Changing a nanobody's side chains against a phage head-to-tail connector protein

The target is the head-to-tail connector protein from Ruthgordonvirinae, or possibly one domain of it: MNETKTKTRTVEQFEVRSRIMPDPLQVETIDQVKRFAEAAAEFGGVRVRRRVVTVTETEWEAFELDQP

The starting binder is a nanobody of 126 residues: QVQLQESGGGLVQAGGSLRLSCAASGGLRSMVNVAWFRQAPGKAREFAAGINYIYDTTDYEDSVKGRFTISRDNAKNTMYLQMNSLKPEDTAVYYCAAGRLGRFGRVSREESYNYWGKGTQVTVSS

Predicted complex (target, then binder):
């Protein structure tokens, strides 16, 4: 039986932005978003984008390199 | 405007301990970086310890790792530097510093800070 073992997990990603910064900041947790929002409050607040990334990993397996 | 005021400096024997405090008028909650810098006689001011509040990470200059601990208490609008196992080479003026979001950068860089205290002298005798 040919069975591929995989592991799948989800990871949240957040992008936070304040008008005082030229670029948004990438953060990983809602707590980090909240800390950024606290710092940004005096500058007109925070804009937040969220995405969920699904990561699927296969097991390591032998691989034969073709030589020229 | 935020004003920073250091306290707790003084004379201490080698091997001793000292705790510096830095009170922030106007609050610390909006500060993304807080740090202590120090300037020994005849030397440039250099980073000693700092906190990035967004990532909740700390950084230390190599010569103070394991001996110094930086902390902040947002409820009291105060940051601290606990200095243990003090050596004569730790003798310096210690400055607290804080940076708002618009100065977001590496915690060890002076450019990351908008506000600076006036400094407090720490003298470690042999």
């Amino acid at each position: 039986m040919n069975e591929t073992k995989t592991k799948t997990r989800t990871v949240e990603q957040f992008e936070v932005r304040s008008r005082i910064m030229p670029d948004p900041l990438q953060v990983e947790t809602i707590d980090q978003v909240k800390r950024f929002a606290e710092a940004a409050a005096e500058f007109g607040g925070v804009r937040v984008r969220r995405r969920v990334v699904t990561v699927t990993e296969t097991e390591w397996e032998a691989f034969e390199l073709d030589q020229p | 405007q935020v004003q920073l005021q250091e306290s707790g400096g003084g004379l201490v024997q080698a091997g001793g301990s000292l705790r510096l405090s830095c009170a922030a008028s106007g609050g610390l909650r909006s500060m993304v970086n807080v740090a202590w810098f120090r300037q020994a006689p005849g030397k440039a001011r250099e980073f000693a310890a700092g906190i990035n509040y967004i990532y909740d990470t700390t950084d230390y200059e190599d010569s103070v790792k394991g001996r110094f601990t930086i902390s902040r208490d947002n409820a009291k609008n105060t940051m601290y530097l606990q200095m243990n196992s003090l050596k004569p080479e730790d003798t310096a003026v210690y400055y607290c510093a804080a940076g708002r979001l618009g100065r977001f950068g590496r915690v060890s860089r002076e450019e990351s800070y908008n506000y600076w205290g006036k400094g407090t002298q720490v003298t470690v005798s042999s």

Residues are numbered sequentially along each chain, without an antibody numbering scheme. All structures and outcomes here are computed, and none comes from an experiment.

The site spans a target helix carrying Arg35, Phe36, Glu38, Ala39 and Ala40, a strand running from Leu25 to Val27, and the loop residues Ile20, Met21, Glu42 and Phe43. At the start, the binder's CDR1 lays Arg29 against Glu38. In CDR2, Tyr53 and Ile54 meet the helix while Tyr55 reaches the strand. In CDR3, Arg100 pairs with Glu42, Leu101 sits among nonpolar target side chains, and Phe104 covers Met21 and Leu25. Each variant is made from the working design, the best so far, and compared with it. Substitutions are always in the binder.

Ser30Ala + Leu101Lys is strongly disfavored by the calculation. Ser30 only grazes the target's Ala39 and Glu42, whereas Leu101 nestles among Ile20, Met21, Phe36, Ala40 and Phe43. The variant yields no reliable pose, so its contacts are unknown. Burying a charged lysine in that oily pocket is the likelier cause, though the two substitutions are not separated.

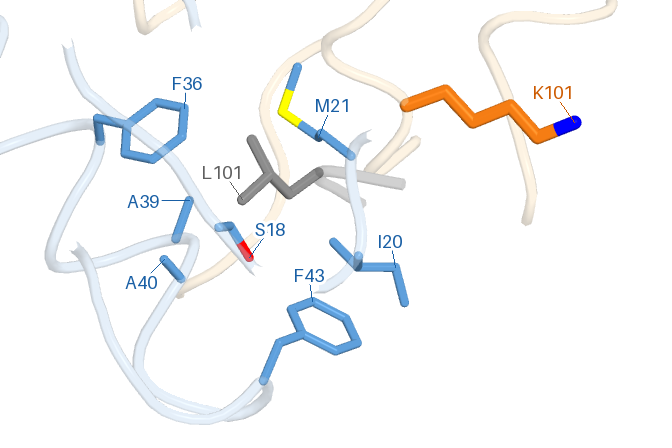
Leu101Lys laid onto the earlier pose near Ile20, Met21, Phe36 and Phe43, with the old side chain gray, the new one orange and target residues blue. In every panel, a dashed line is a polar contact in that particular model; the text counts only contacts that most of the models share.

With Tyr53Phe + Tyr55Phe, the calculation shows no real preference. Removing the hydroxyls costs the hydrogen bonds from Tyr53 to the target's Glu38 and from Tyr55 to the backbone of Gln26. Phe53 also eases away from Arg35. However, Phe55 rests on Leu25 as well as Val27, and the binder's Arg29 gains a salt bridge to Glu38, so gains may offset losses. The tyrosines stay.

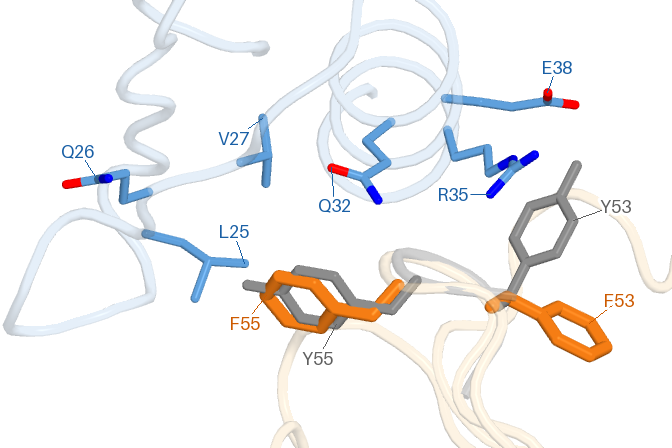
Tyr53Phe + Tyr55Phe with the target's Leu25, Gln26, Val27, Arg35 and Glu38.

The calculation heavily disfavors Tyr53Glu + Leu101Ile. No dependable pose emerges. Glutamate at 53 would put a negative charge near the target's Glu38, and isoleucine, which branches closer to the backbone than leucine, may fit the nonpolar pocket poorly. Either could be responsible.

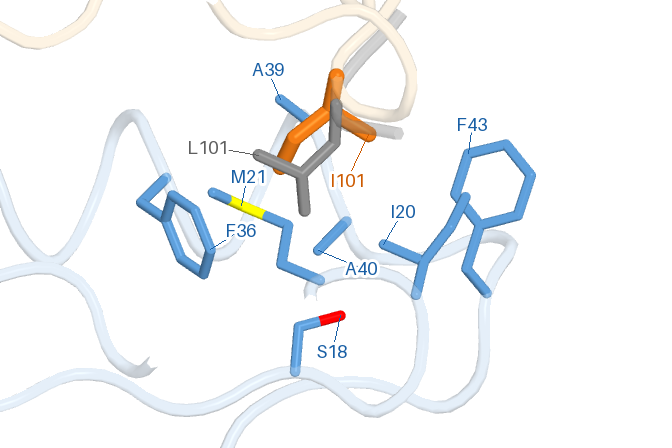
Leu101Ile among the target's Ile20, Met21, Phe36, Ala40 and Phe43.

Ser30Thr is favored and becomes the working design. Threonine adds a methyl group at the edge of the interface, and its light contact shifts from the target's Ala39 and Glu42 to Glu38 and Ala39. Next door, the binder's Arg29 forms a salt bridge with Glu38. Threonine may help settle CDR1 against the helix, but that bridge also appeared in the double phenylalanine variant without a net gain, so it may not be the whole explanation.

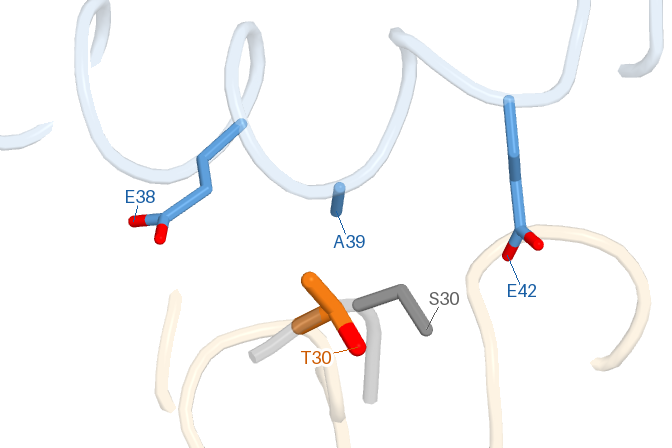
Ser30Thr beside the target's Glu38, Ala39 and Glu42.

Tyr53Arg comes out about even. In the working design, Tyr53 lies against the target's Arg35 and makes a backbone hydrogen bond with it. Arginine keeps the packing and trades that bond for a salt bridge to Glu38. An exposed ion pair may add little, particularly when Arg29 already engages the same glutamate. Tyr53 is retained.

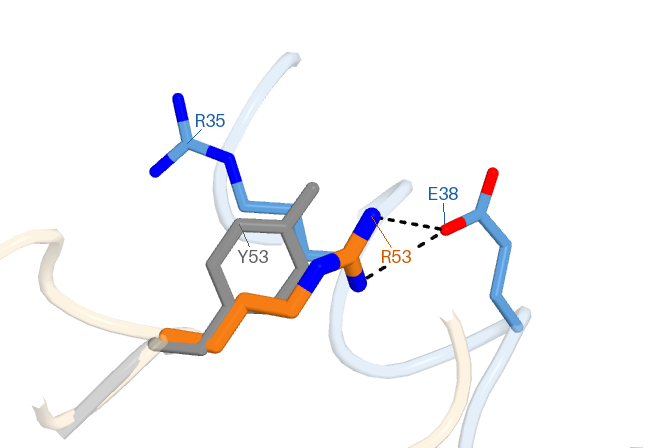
Tyr53Arg with the target's Arg35 and Glu38.

Phe104Ile is disfavored. The phenylalanine ring spans the target's Met21 and Leu25, while isoleucine holds only Met21. The binder's Arg100 picks up contact with Phe43, but this apparently does not make up for a side chain too short to cover the patch.

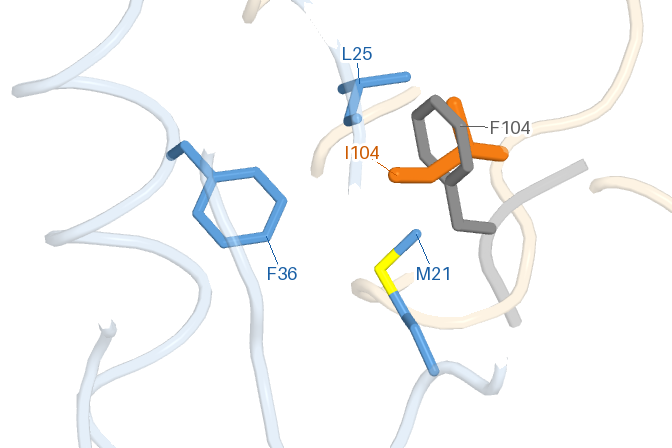
Phe104Ile near the target's Met21, Leu25 and Phe36.

The calculation also disfavors Asp56Tyr. This CDR2 aspartate hardly reaches the target's Arg35, and tyrosine settles against it, so the contacts alone do not explain the result. One possibility is that a negative charge near Arg35 is worth more than the added packing.

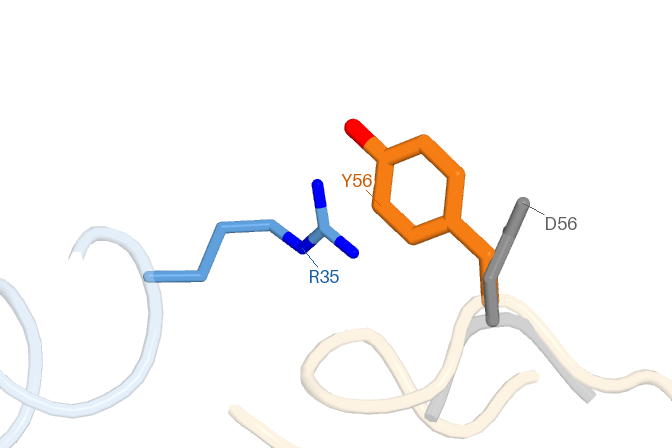
Asp56Tyr next to the target's Arg35.

Arg100Lys is favored by the calculation and joins Thr30 in the working design. Both side chains lie along the target's Glu42 and form a salt bridge with it. Lysine also rests on Phe43, which arginine does not in the design it replaces. The slimmer side chain may more easily serve both neighbors, offering its charged tip to the glutamate and its hydrocarbon stem to the ring.

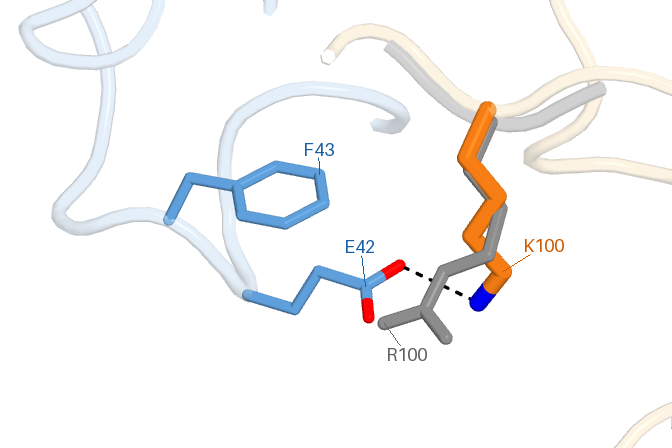
Arg100Lys with the target's Glu42 and Phe43.

Tyr55Thr + Leu101Phe is disfavored by a wide margin. The calculation cannot place this variant with confidence. Threonine is probably too short to reproduce Tyr55's hydrogen bond to the target's Gln26 and its contact with Val27. Phenylalanine may crowd the pocket where Leu101, now also touching Ala39, is closely surrounded. Their shares of the loss are unknown.

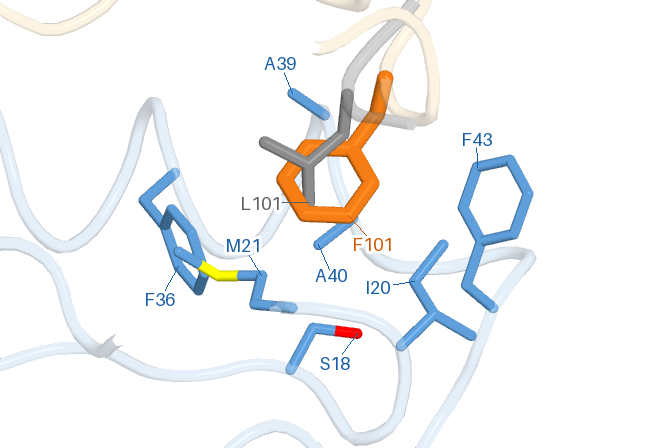
Leu101Phe amid the target's Ile20, Met21, Phe36, Ala39, Ala40 and Phe43.

Lys100Arg + Leu101Glu is strongly disfavored too. Here the binder shifts. Glu101 leaves the pocket and just brushes the target's Met21, while Arg100 lies on Ile20 and Phe43 with no bridge to Glu42. Ile54 loses its backbone hydrogen bond to Arg35, and Phe104 loses Met21 and Leu25. New contacts from Ile54 to Gln32 and from Arg103 to Met21 do not compensate. Earlier designs held their pose with Arg100, which points to the charge at 101 as the main problem.

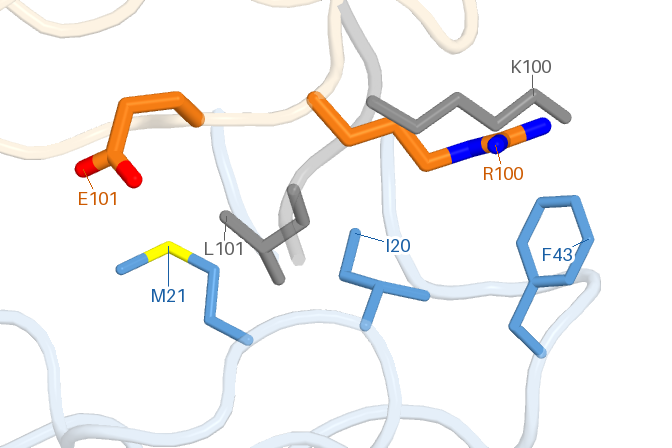
Lys100Arg + Leu101Glu, with the old binder laid onto the new pose, near the target's Ile20, Met21 and Phe43.

Gly102Glu leaves the prediction essentially unchanged. This CDR3 glycine only skims the target's Ile20 and Phe43, and glutamate adds a side chain that leans on Phe43. There is evidently room, but the added contact brings no clear benefit, and the working design keeps glycine.

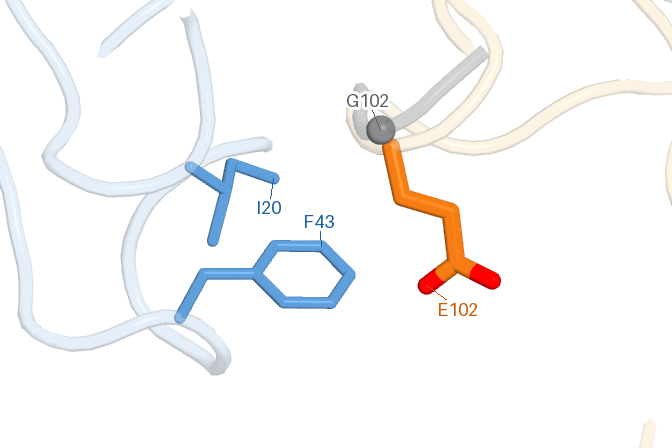
Gly102Glu beside the target's Ile20 and Phe43.

Phe104Leu is disfavored by the calculation. Like isoleucine, leucine keeps the target's Met21 and gives up Leu25. Two differently branched side chains losing the same contact suggests that this position needs the reach and flat face of a ring.

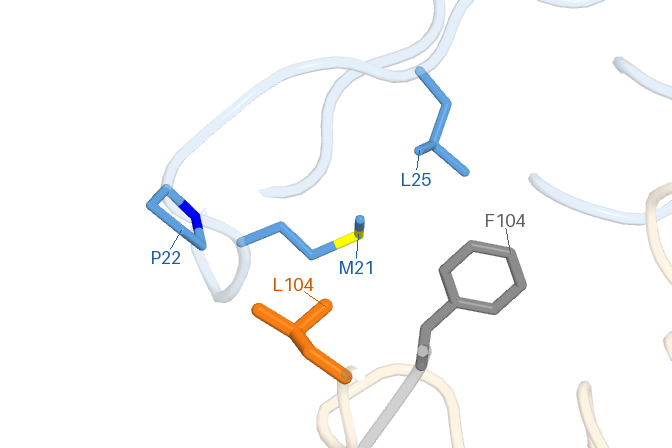
Phe104Leu near the target's Met21, Pro22 and Leu25.

For Arg29Pro + Tyr55Gln, the calculation prefers the working design. Proline gives up the salt bridge to the target's Glu38 and most of the contact with it. Glutamine lies against Leu25, abandoning Tyr55's hold on Gln26 and Val27. The binder's Asp56 gains a salt bridge with Arg35, but Ile54 loses its backbone bond to that residue. With both CDR1 and CDR2 disturbed, the loss cannot be assigned to one substitution.

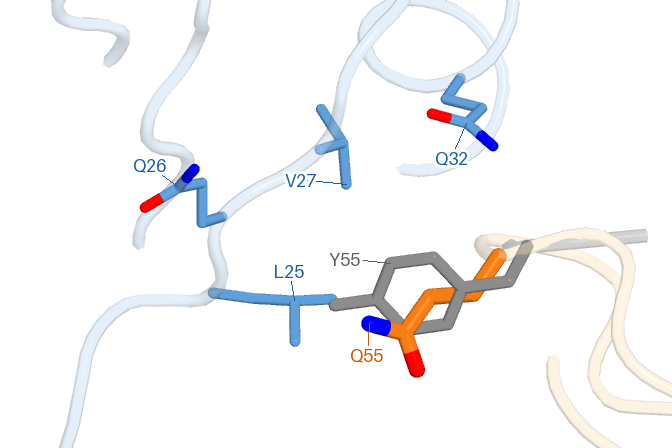
Tyr55Gln with the target's Leu25, Gln26, Val27 and Gln32.

Gly102Glu + Phe104Tyr is favored, and both substitutions enter the working design. Glu102 again leans on the target's Phe43, and Tyr104 preserves the ring's contact with Met21 and Leu25. Because Gly102Glu alone made little difference, the gain probably comes from tyrosine or from the pairing. No new hydrogen bond to the target appears, so the contacts leave the hydroxyl's role unexplained.

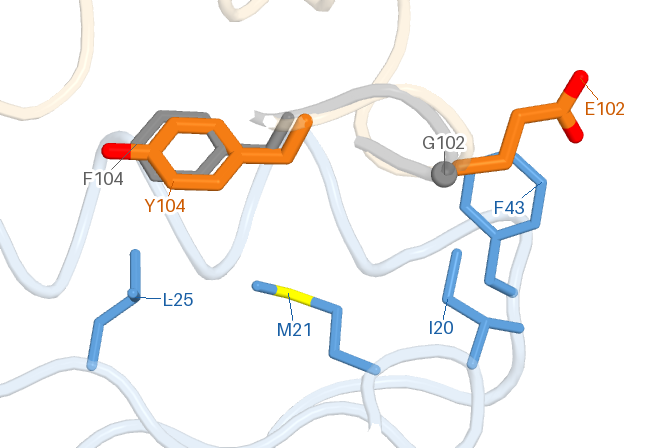
Gly102Glu + Phe104Tyr with the target's Ile20, Met21, Leu25 and Phe43.

The calculation strongly disfavors Leu101Ile + Tyr104Val. Isoleucine still meets the target's Ile20, Met21, Phe36 and Phe43, but misses Ala39 and Ala40 on the helix. Valine scarcely reaches Met21 and Leu25. Elsewhere, Ile54 loses its packing against Arg35, and Glu102 comes away from Phe43. Loosening both hydrophobic contacts together seems to unsettle the wider interface.

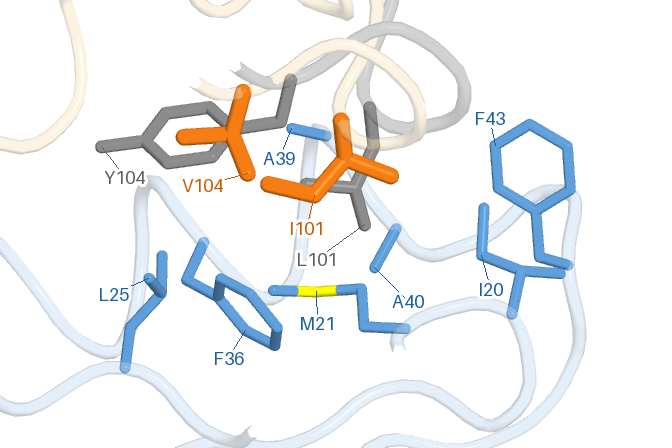
Leu101Ile + Tyr104Val among the target's Ile20, Met21, Leu25, Phe36, Ala39, Ala40 and Phe43.

Tyr53Phe + Ile54Val is disfavored. Ile54 rests on the target's Arg35 and Phe36 and makes a backbone hydrogen bond to Arg35, but the smaller valine keeps only Phe36. Phe53 makes a backbone bond to Arg35 in place of Tyr53's packing, and the binder's Arg72 ends up near that same positive charge. Phe53 was tolerated in an earlier pairing, so valine is the likelier cause, though it is not tested alone.

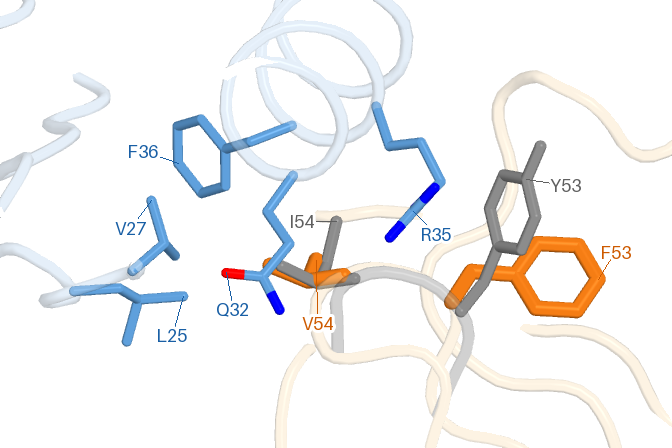
Tyr53Phe + Ile54Val with the target's Gln32, Arg35 and Phe36.

Arg29Leu is heavily disfavored by the calculation. Arginine lies along the target's Glu38 and forms a salt bridge with it. Leucine cannot pair with that charge, and no trustworthy pose results. Lost charge pairing is a plausible cause but perhaps an incomplete one, since the variant containing Pro29 also lacked the bridge and kept a pose.

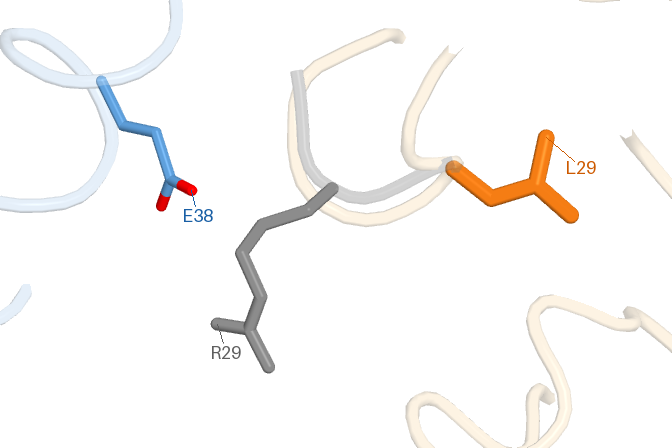
Arg29Leu laid onto the earlier pose beside the target's Glu38.

The best design overall carries Ser30Thr + Arg100Lys + Gly102Glu + Phe104Tyr. The calculation favors it strongly over the start, with moderate confidence in the predicted interface.

Its sequence is: QVQLQESGGGLVQAGGSLRLSCAASGGLRTMVNVAWFRQAPGKAREFAAGINYIYDTTDYEDSVKGRFTISRDNAKNTMYLQMNSLKPEDTAVYYCAAGKLERYGRVSREESYNYWGKGTQVTVSS

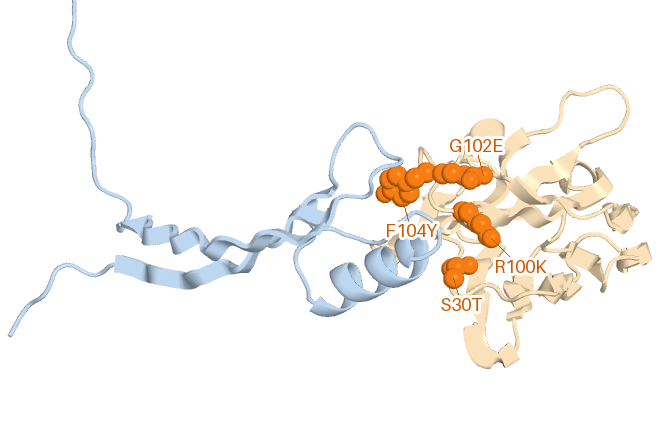
The whole final complex, with the target pale blue, the binder pale orange and the side chains that differ from the start as orange spheres.

Against this target, the predictions favor a hydrophobic center flanked by charge pairs. Leucine at binder position 101 fills the pocket formed by the target's Ile20, Met21, Phe36, Ala39, Ala40 and Phe43. Every variant replacing it fares much worse, although each also carries another substitution. Position 104 calls for an aromatic ring spanning Met21 and Leu25, with tyrosine alongside Glu102 the best combination tried. At the edges, the predictions favor Arg29 facing Glu38, threonine at 30, and lysine at 100 against Glu42 and Phe43.

In CDR2, the favored design keeps Ile54 against the target's Arg35 and Phe36, a ring at 55 along the strand, and Asp56 near Arg35. Position 53 is more tolerant, with arginine about as good as tyrosine. The predictions argue against charge or altered shape at 101, smaller aliphatic side chains at 104, removing Arg29, and trading Asp56 for a bulky ring.